# Binder substitutions against a YgjP-like metallopeptidase domain

The target was a YgjP-like metallopeptidase domain-containing protein from Methanomicrobiales.

Target sequence: MTEILIENVIRSRRRTIALIVTPDAHLIVRAPLRAPDAVIEAAIREKSGWILKKICEMKKRPQAVPHSYGEGEIFWFLGRPYPLHIADDGGTTIRRTDRLVVPRTIRPDIPRAIRHWYMEEAAKEIRSRCMWFSMMTGYSPTGIRITNATQRWGSCNHRGGLNFSWRLIQAPLSIVDYVIVHEHVHLRQPDHSKRFWEKVEGLMPDYRKRREWLRENERLLRI

Starting minibinder: NDSVYRFQMGDPEIFMIKLVEDEDGELVMVGDYPVEAEAVESEADLEAALDALEAELDKEYPN

The predicted pose of the binder on its target:
């Protein structure tokens, strides 16, 4: 609780002190080369309430448990749970009913088959939602790609291509929509300035609630 | 140069504090705000993101 270590200070050519709480619940401080230790310590003490709150929040966030791919194990799709069911029904494809139905014929490589199913279903849903937001905003991406990324939900490259991790499809639709809006706004605002967030809020007035859900639950989606 | 704007998983929480020199050459804190960093994949990406946020903070708190 009280161990805020000065030795996590990284000095560089900058004009600000950055207090950074990592997802691992550690404090990193980036500071100007000439900033005295006393100024850095004062900043840490002044913002200690914020630091300790964020560290506590990081430690409390739930994490995904690796799947065993057994009967009944929960797989999430658009925020709803689907128990895995291995079926002897002559089928060859994975289906989503009230369960995630996997034909037994897939058994030697169920993990890869489920990932491929997620990729295909994410592509269908995310492209459909992107089309809707493109029409609503008038912002037209040059392409939509679904990726196997584990470190990001989405991205926008300088040519206007949007990318989304298939892992996003596990979240409720309202969260999927938030990430899609976030990336669409980058088609017009290539930063995270005040103007960027004003555009997001104009399209999605409750975006802070959706961002908070993602912040709290994103570790559960990293499968 | 293939710039990518990213929405990272596991975003850090960042609080930026602007420093200026007073007339005696002492660094003092003059402005701050919490910021959201975009997805970064390396220390170099994080440093570049912080540089961009620093430039935005300079607009909010010019001298």
């Amino acid at each position: 609780m009280t161990e805020i270590l000065i030795e996590n200070v990284i000095r560089s050519r900058r004009r600000t002190i950055a207090l950074i709480v990592t997802p691992d619940a550690h404090l990193i401080v980036r500071a100007p080369l000439r900033a005295p230790d006393a100024v850095i310590e004062a900043a840490i003490r002044e913002k200690s309430g914020w630091i300790l709150k964020k560290i506590c929040e990081m430690k409390k966030r739930p994490q995904a448990v690796p799947h065993s791919y057994g009967e009944g194990e929960i797989f999430w799709f658009l925020g709803r749970p689907y128990p895995l069911h291995i079926a002897d029904d002559g089928g060859t494809t994975i289906r989503r009913t009230d369960r995630l139905v996997v034909p037994r014929t897939i058994r030697p490589d169920i993990p890869r088959a489920i990932r491929h199913w997620y990729m295909e279903e994410a592509a269908k849903e995310i492209r459909s939602r992107c089309m809707w937001f493109s029409m609503m905003t008038g912002y037209s991406p040059t392409g939509i790609r679904i990726t196997n990324a584990t470190q990001r939900w989405g991205s926008c490259n300088h040519r206007g291509g949007l990318n989304f991790s298939w892992r996003l499809i596990q979240a409720p639709l309202s969260i999927v929509d938030y990430v899609i809006v976030h990336e669409h706004v980058h088609l017009r605002q290539p930063d995270h300035s005040k103007r960027f967030w004003e555009k997001v809020e104009g399209l999605m007035p409750d975006y802070r609630k959706r961002r908070e859900w993602l912040r709290e639950n994103e570790r559960l989606l990293r499968i | 140069n293939d710039s990518v704007y990213r929405f990272q998983m596991g975003d850090p929480e960042i609080f930026m504090i602007k420093l200026v020199e007073d007339e005696d050459g002492e660094l003092v804190m003059v402005g701050d705000y919490p910021v959201e960093a975009e997805a970064v994949e390396s220390e170099a990406d994080l440093e570049a993101a912080l540089d961009a946020l620093e430039a935005e903070l300079d607009k909010e708190y010019p001298n």

All complexes were modeled, and the binding outcomes drawn from them are predictions, not measurements.

## 1. R6->G

Binder R6, in the first strand, lay against target S155 and the similarly charged R152. With glycine, the design ranked about the same, and the starting sequence remained the working design. G6 only grazed the target, so relief from repulsion may have offset the lost packing.

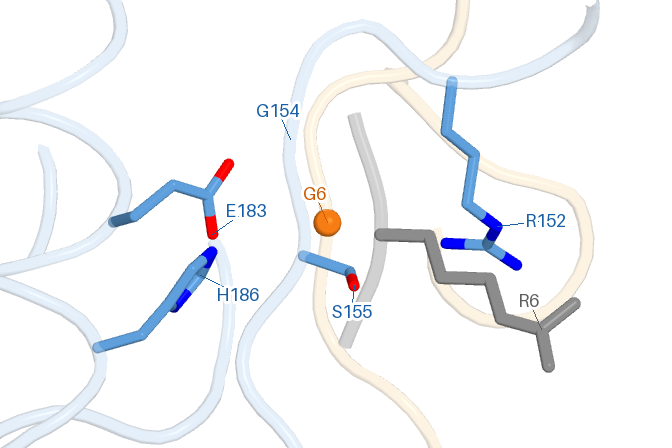
R6->G near target R152, G154 and S155, with the old side chain gray, the new residue orange and target residues blue. Dashes in these pictures mark polar contacts in a single prediction; the discussion ignores those that don't recur across predictions.

## 2. E43->D

In the binder's helix, E43 formed a salt bridge with target R30. Shortening it left predicted affinity essentially unchanged, and E43 was retained. Aspartate still reached the same arginine.

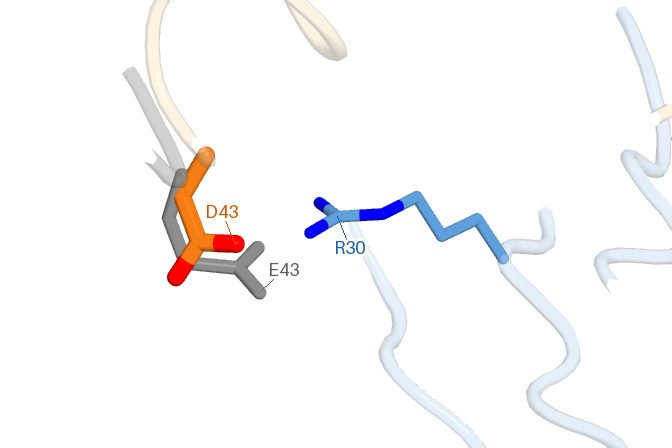
E43->D beside target R30, with the old binder overlaid on the new pose.

## 3. M9->D + E21->S + E36->Q

Binder loop residue M9 rested against target T150 through W153 and R222, while E21 and E36 paired with target R34 and R211, respectively. The triple substitution ranked level with the working design and was set aside. The binder shifted and both pairings disappeared, but new salt bridges from D9 to target R219 and R222 may have compensated.

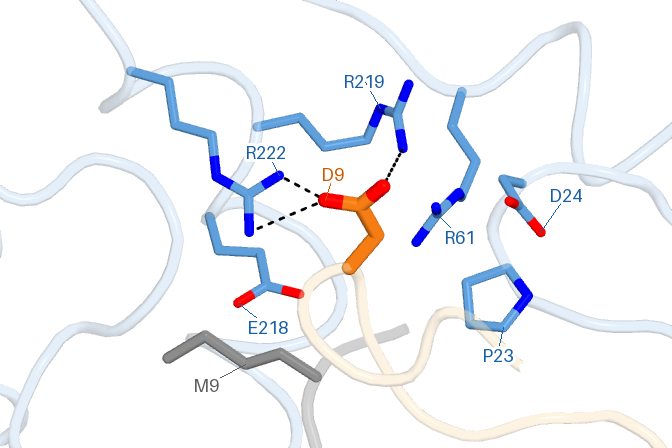
M9->D near target P23, R219 and R222, with the old binder overlaid on the new pose.

## 4. F15->R

Binder F15, in the second strand, shared a backbone hydrogen bond with target L19 and leaned against target K47 and W50. Predicted affinity rose with arginine, which entered the working design. The backbone bond and W50 contact survived. Arginine may suit a partly exposed site, but the contacts did not explain the gain.

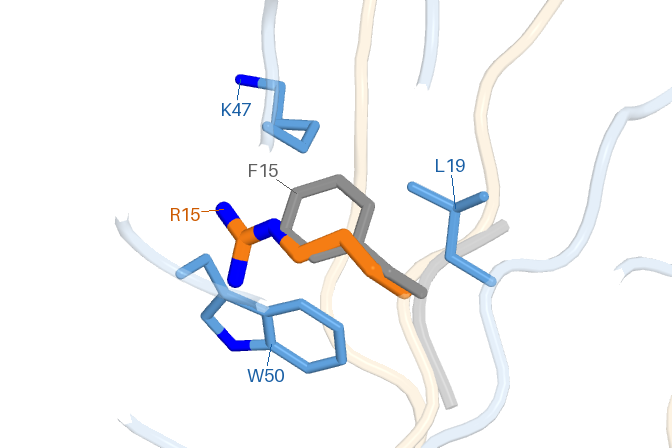
F15->R beside target L19, K47 and W50.

## 5. A39->N

A39, in a binder loop, had no persistent partner on the target. The asparagine design ranked higher and was carried forward. N39 met target W197 as binder E38 lost that contact, suggesting that the larger, polar side chain offered a better fit against the ring.

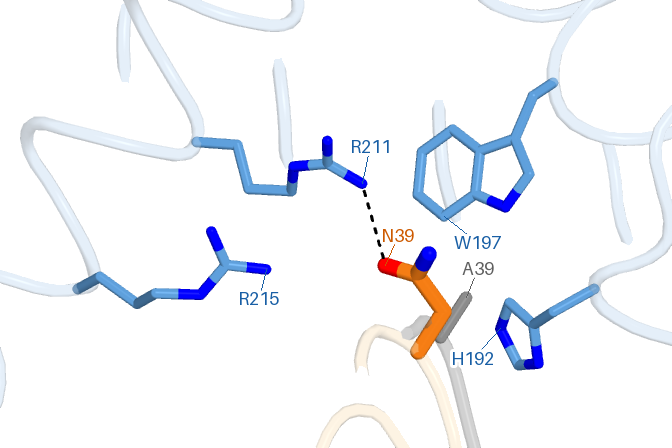
A39->N near target W197 and R211, with the old binder overlaid on the new pose.

## 6. R6->F

Binder R6 still sat against the positive charge of target R152. Phenylalanine made no appreciable difference to the ranking and was not kept. Its ring contacted target R152 and S155. As with glycine, removing the charge brought no net benefit.

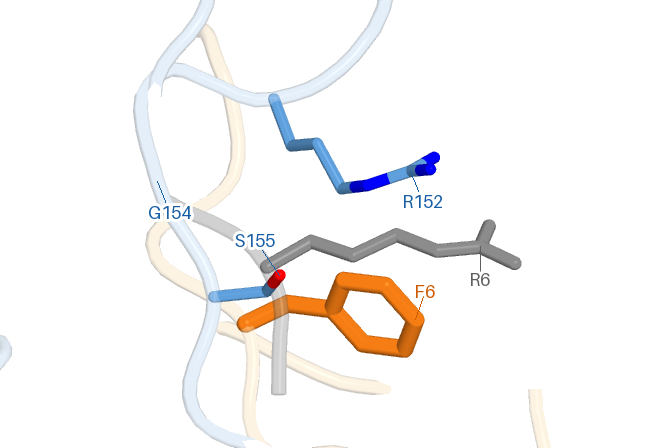
R6->F beside target R152, G154 and S155.

## 7. P34->A

Binder P34 lay in the third strand, without lasting target contact. Alanine raised predicted affinity and joined the working design. A34 touched target W50 and restored the backbone NH that proline lacks, so either added packing or a more regular strand could have helped.

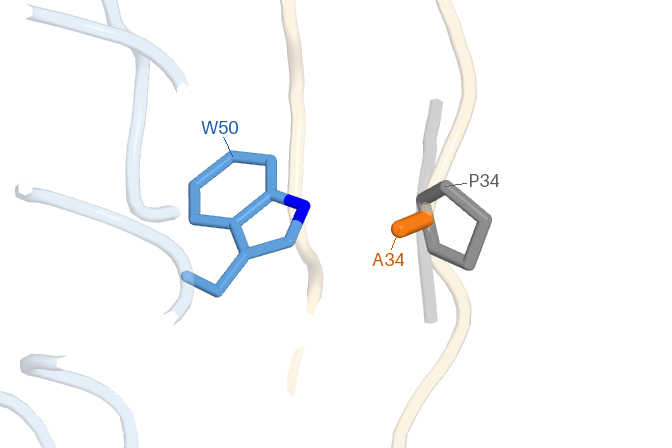
P34->A beside target W50, with the old binder overlaid on the new pose.

## 8. M16->F

In the binder's second strand, M16 contacted target T16. The phenylalanine design ranked far lower, so methionine stayed. F16 reached both T16 and A18 of the target, but binder M9 lost its contacts with target T150 and Q151, including a backbone hydrogen bond. The rigid ring may have disturbed how the binder sat.

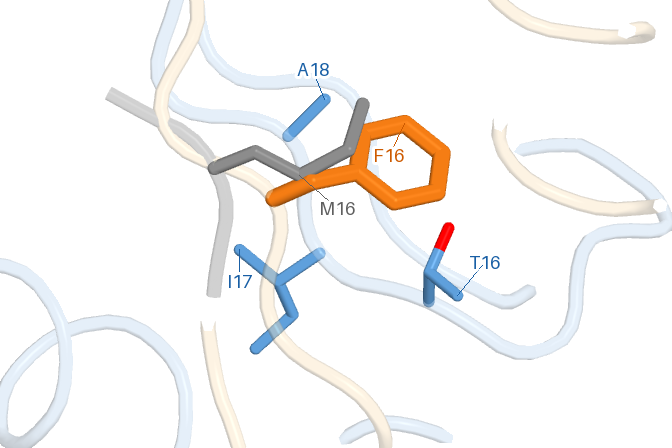
M16->F beside target T16, I17 and A18.

## 9. F7->M + E13->D + R15->L

Binder F7 occupied a site lined by target W153, G154, Y178, V179, H182 and L214. Binder E13 touched target W50, K54 and M58, and binder R15 lay against target W50 and the like-charged K47. Together the substitutions ranked higher, and all three were adopted.

M7 retained packing with target Y178, V179 and H182, D13 preserved a salt bridge to target K54, and all three kept their backbone hydrogen bonds. Binder L15 removed the charge opposition and added nonpolar contact with target L19. That may have helped, but no substitution could be credited individually.

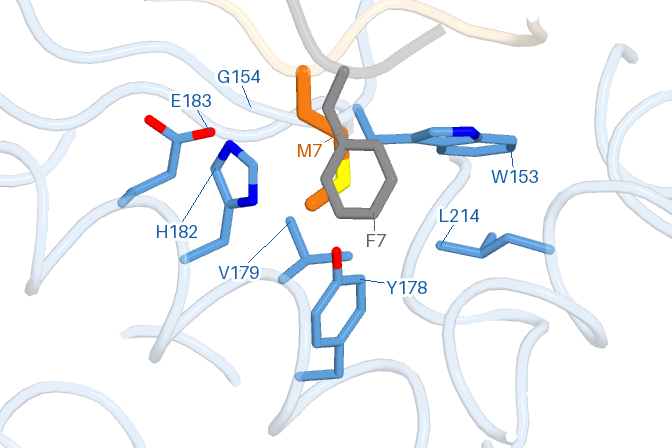
F7->M among target W153, Y178, V179, H182 and L214.

## 10. E43->D

Binder E43 was still paired with target R30. Aspartate again left the rank about where it was and was not adopted. This time the salt bridge disappeared, which suggested that it contributed little.

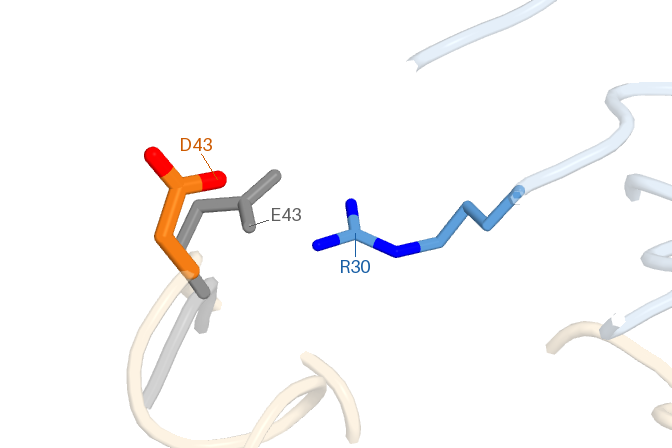
E43->D near target R30.

## 11. E41->N

Binder loop residue E41 made hydrogen bonds to target H182 and H192. Predicted affinity held steady with asparagine, and the working design kept E41. N41 found no stable partner, so those bonds appeared dispensable.

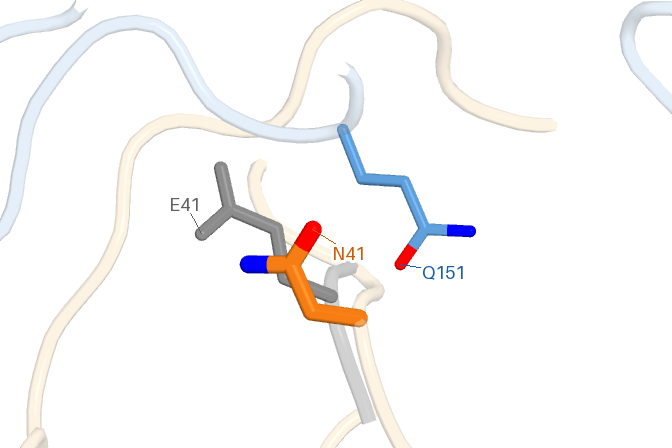
E41->N near target Q151, with the old binder overlaid on the new pose.

## 12. L15->M

Binder L15 nestled among target L19, K47 and W50. Methionine ranked about equally, leaving leucine in place. It reproduced those contacts and the backbone bond to target L19, consistent with a site that accepted either aliphatic shape.

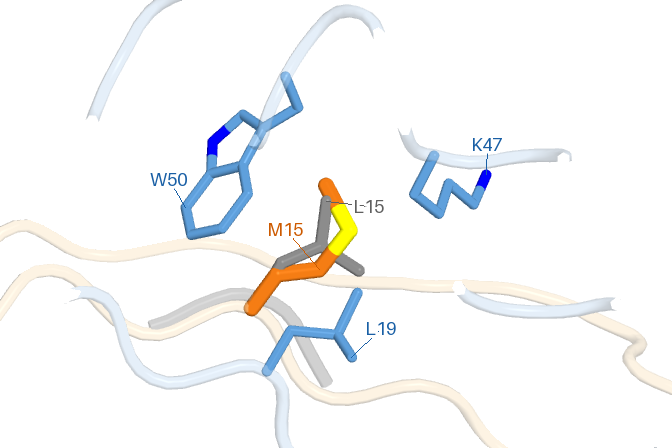
L15->M among target L19, K47 and W50.

## 13. E54->P

From the binder's helix, E54 made a salt bridge to target R14 and a hydrogen bond to target T16. Predicted affinity fell sharply with proline, and the substitution was dropped. P54 made neither interaction. Because proline also disrupts helices, the cost could have reflected backbone strain as well as the missing acid.

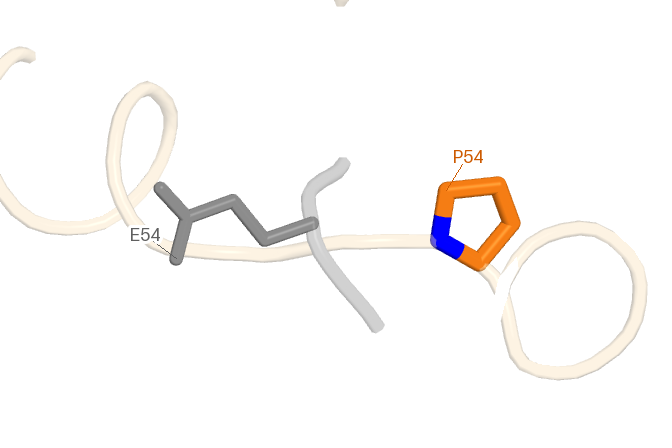
E54->P, with the old binder overlaid on the new pose and no target residue near enough to draw.

## 14. Q8->P + M9->V + L15->R

Binder Q8 brushed target Q151 through W153, M9 lay along that same stretch, and L15 contacted target L19, K47 and W50. The combination ranked neither clearly higher nor lower and was not retained.

P8 had no lasting contact, V9 met target E218, and backbone bonds to target Q151 and W153 were lost. Binder R15 again placed a positive charge near target K47. New salt bridges, from binder D13 to target R215 and binder E41 to target R211, may have balanced these changes.

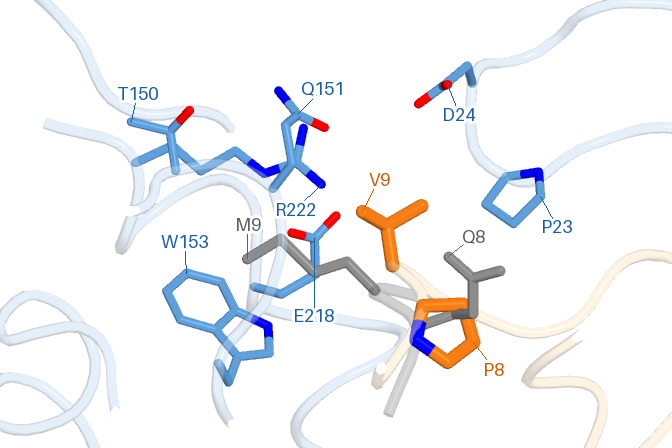
Q8->P + M9->V near target Q151, W153, E218 and R222.

## 15. Y5->I

Binder Y5, in the first strand, bonded through its backbone to target C156 and rested on target H186 and P190. Isoleucine gave much the same predicted affinity, and tyrosine stayed. I5 preserved all these interactions, implying that the aromatic ring was not required.

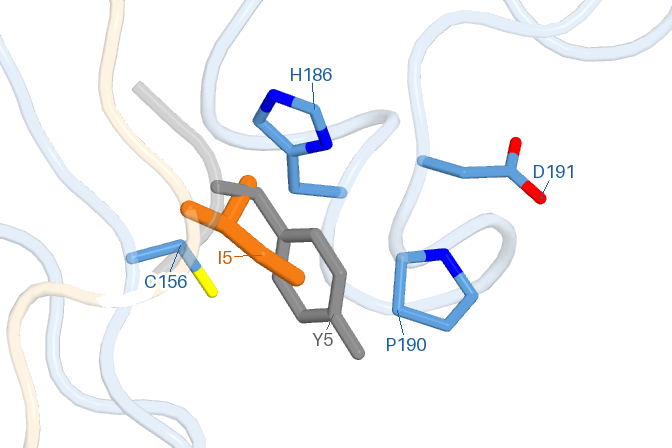
Y5->I beside target C156, H186 and P190.

## 16. D45->L

D45, in the binder's helix, touched target H192 and formed a hydrogen bond with it. With leucine the design ranked much lower and was discarded. L45 did not engage the target, and hydrogen bonds from binder N39 to target R211 and binder E41 to target H182 also vanished. The aspartate may have supported a wider polar network that leucine could not.

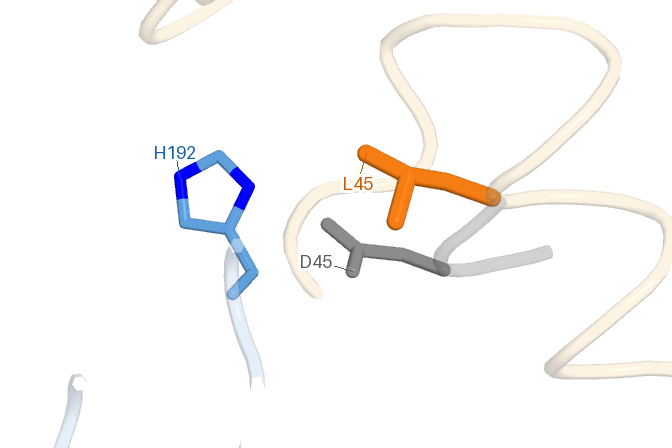
D45->L near target H192.

## 17. D11->A

Binder loop residue D11 formed a salt bridge with target R211. The ranking scarcely moved with alanine, so D11 remained. A11 made only glancing contact with target P23 and M58, suggesting that the bridge had added little.

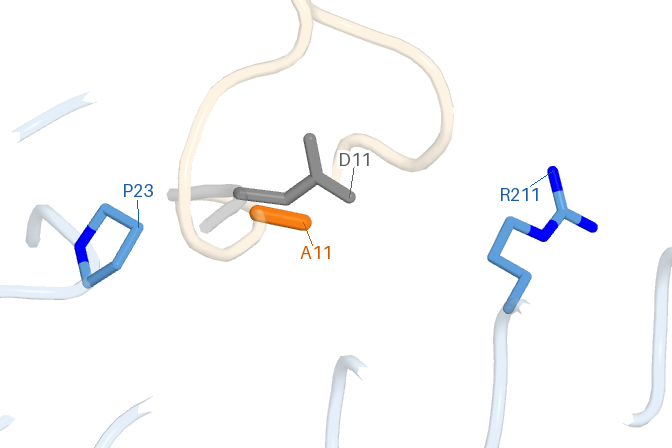
D11->A near target P23 and R211.

## What the predictions favor

Design 9 was the best overall and ranked far higher than the start. It carried F7->M + E13->D + F15->L + P34->A + A39->N.

Final sequence: NDSVYRMQMGDPDILMIKLVEDEDGELVMVGDYAVEAENVESEADLEAALDALEAELDKEYPN

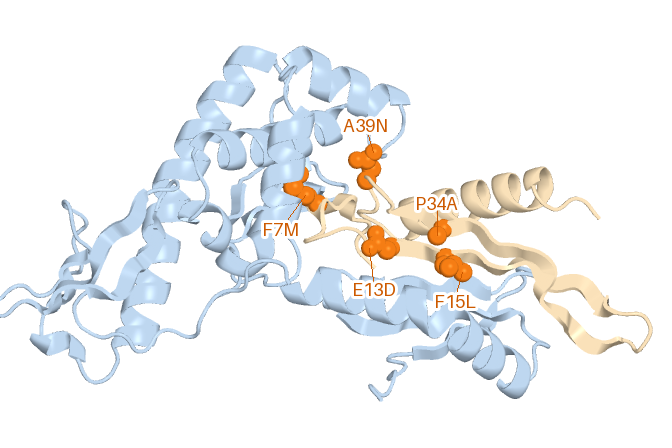
The final complex, with the target pale blue, the binder pale orange and side chains that differ from the start as orange spheres.

The predictions favored a binder that paired its backbone with two target strands: binder positions 5 and 7 with target C156, G154 and W153, and binder positions 13, 15 and 17 with target V21, L19 and I17. Along these binder strands, the best design combined methionine at 7, aspartate at 13 and leucine at 15. Methionine served equally at 15, as did isoleucine for tyrosine at 5. Elsewhere on the binder, alanine was preferred to proline at 34, facing target W50, and asparagine to alanine at 39, facing target W197.

Binder positions 6, 11, 41 and 43 tolerated the substitutions tried, even when polar contacts were lost. By contrast, the predictions favored keeping flexible M16 beside target T16, acidic D45 beside target H192 and acidic E54 beside target R14. The replacements to avoid were a bulky phenylalanine at 16, a nonpolar leucine at 45 and a helix-breaking proline at 54.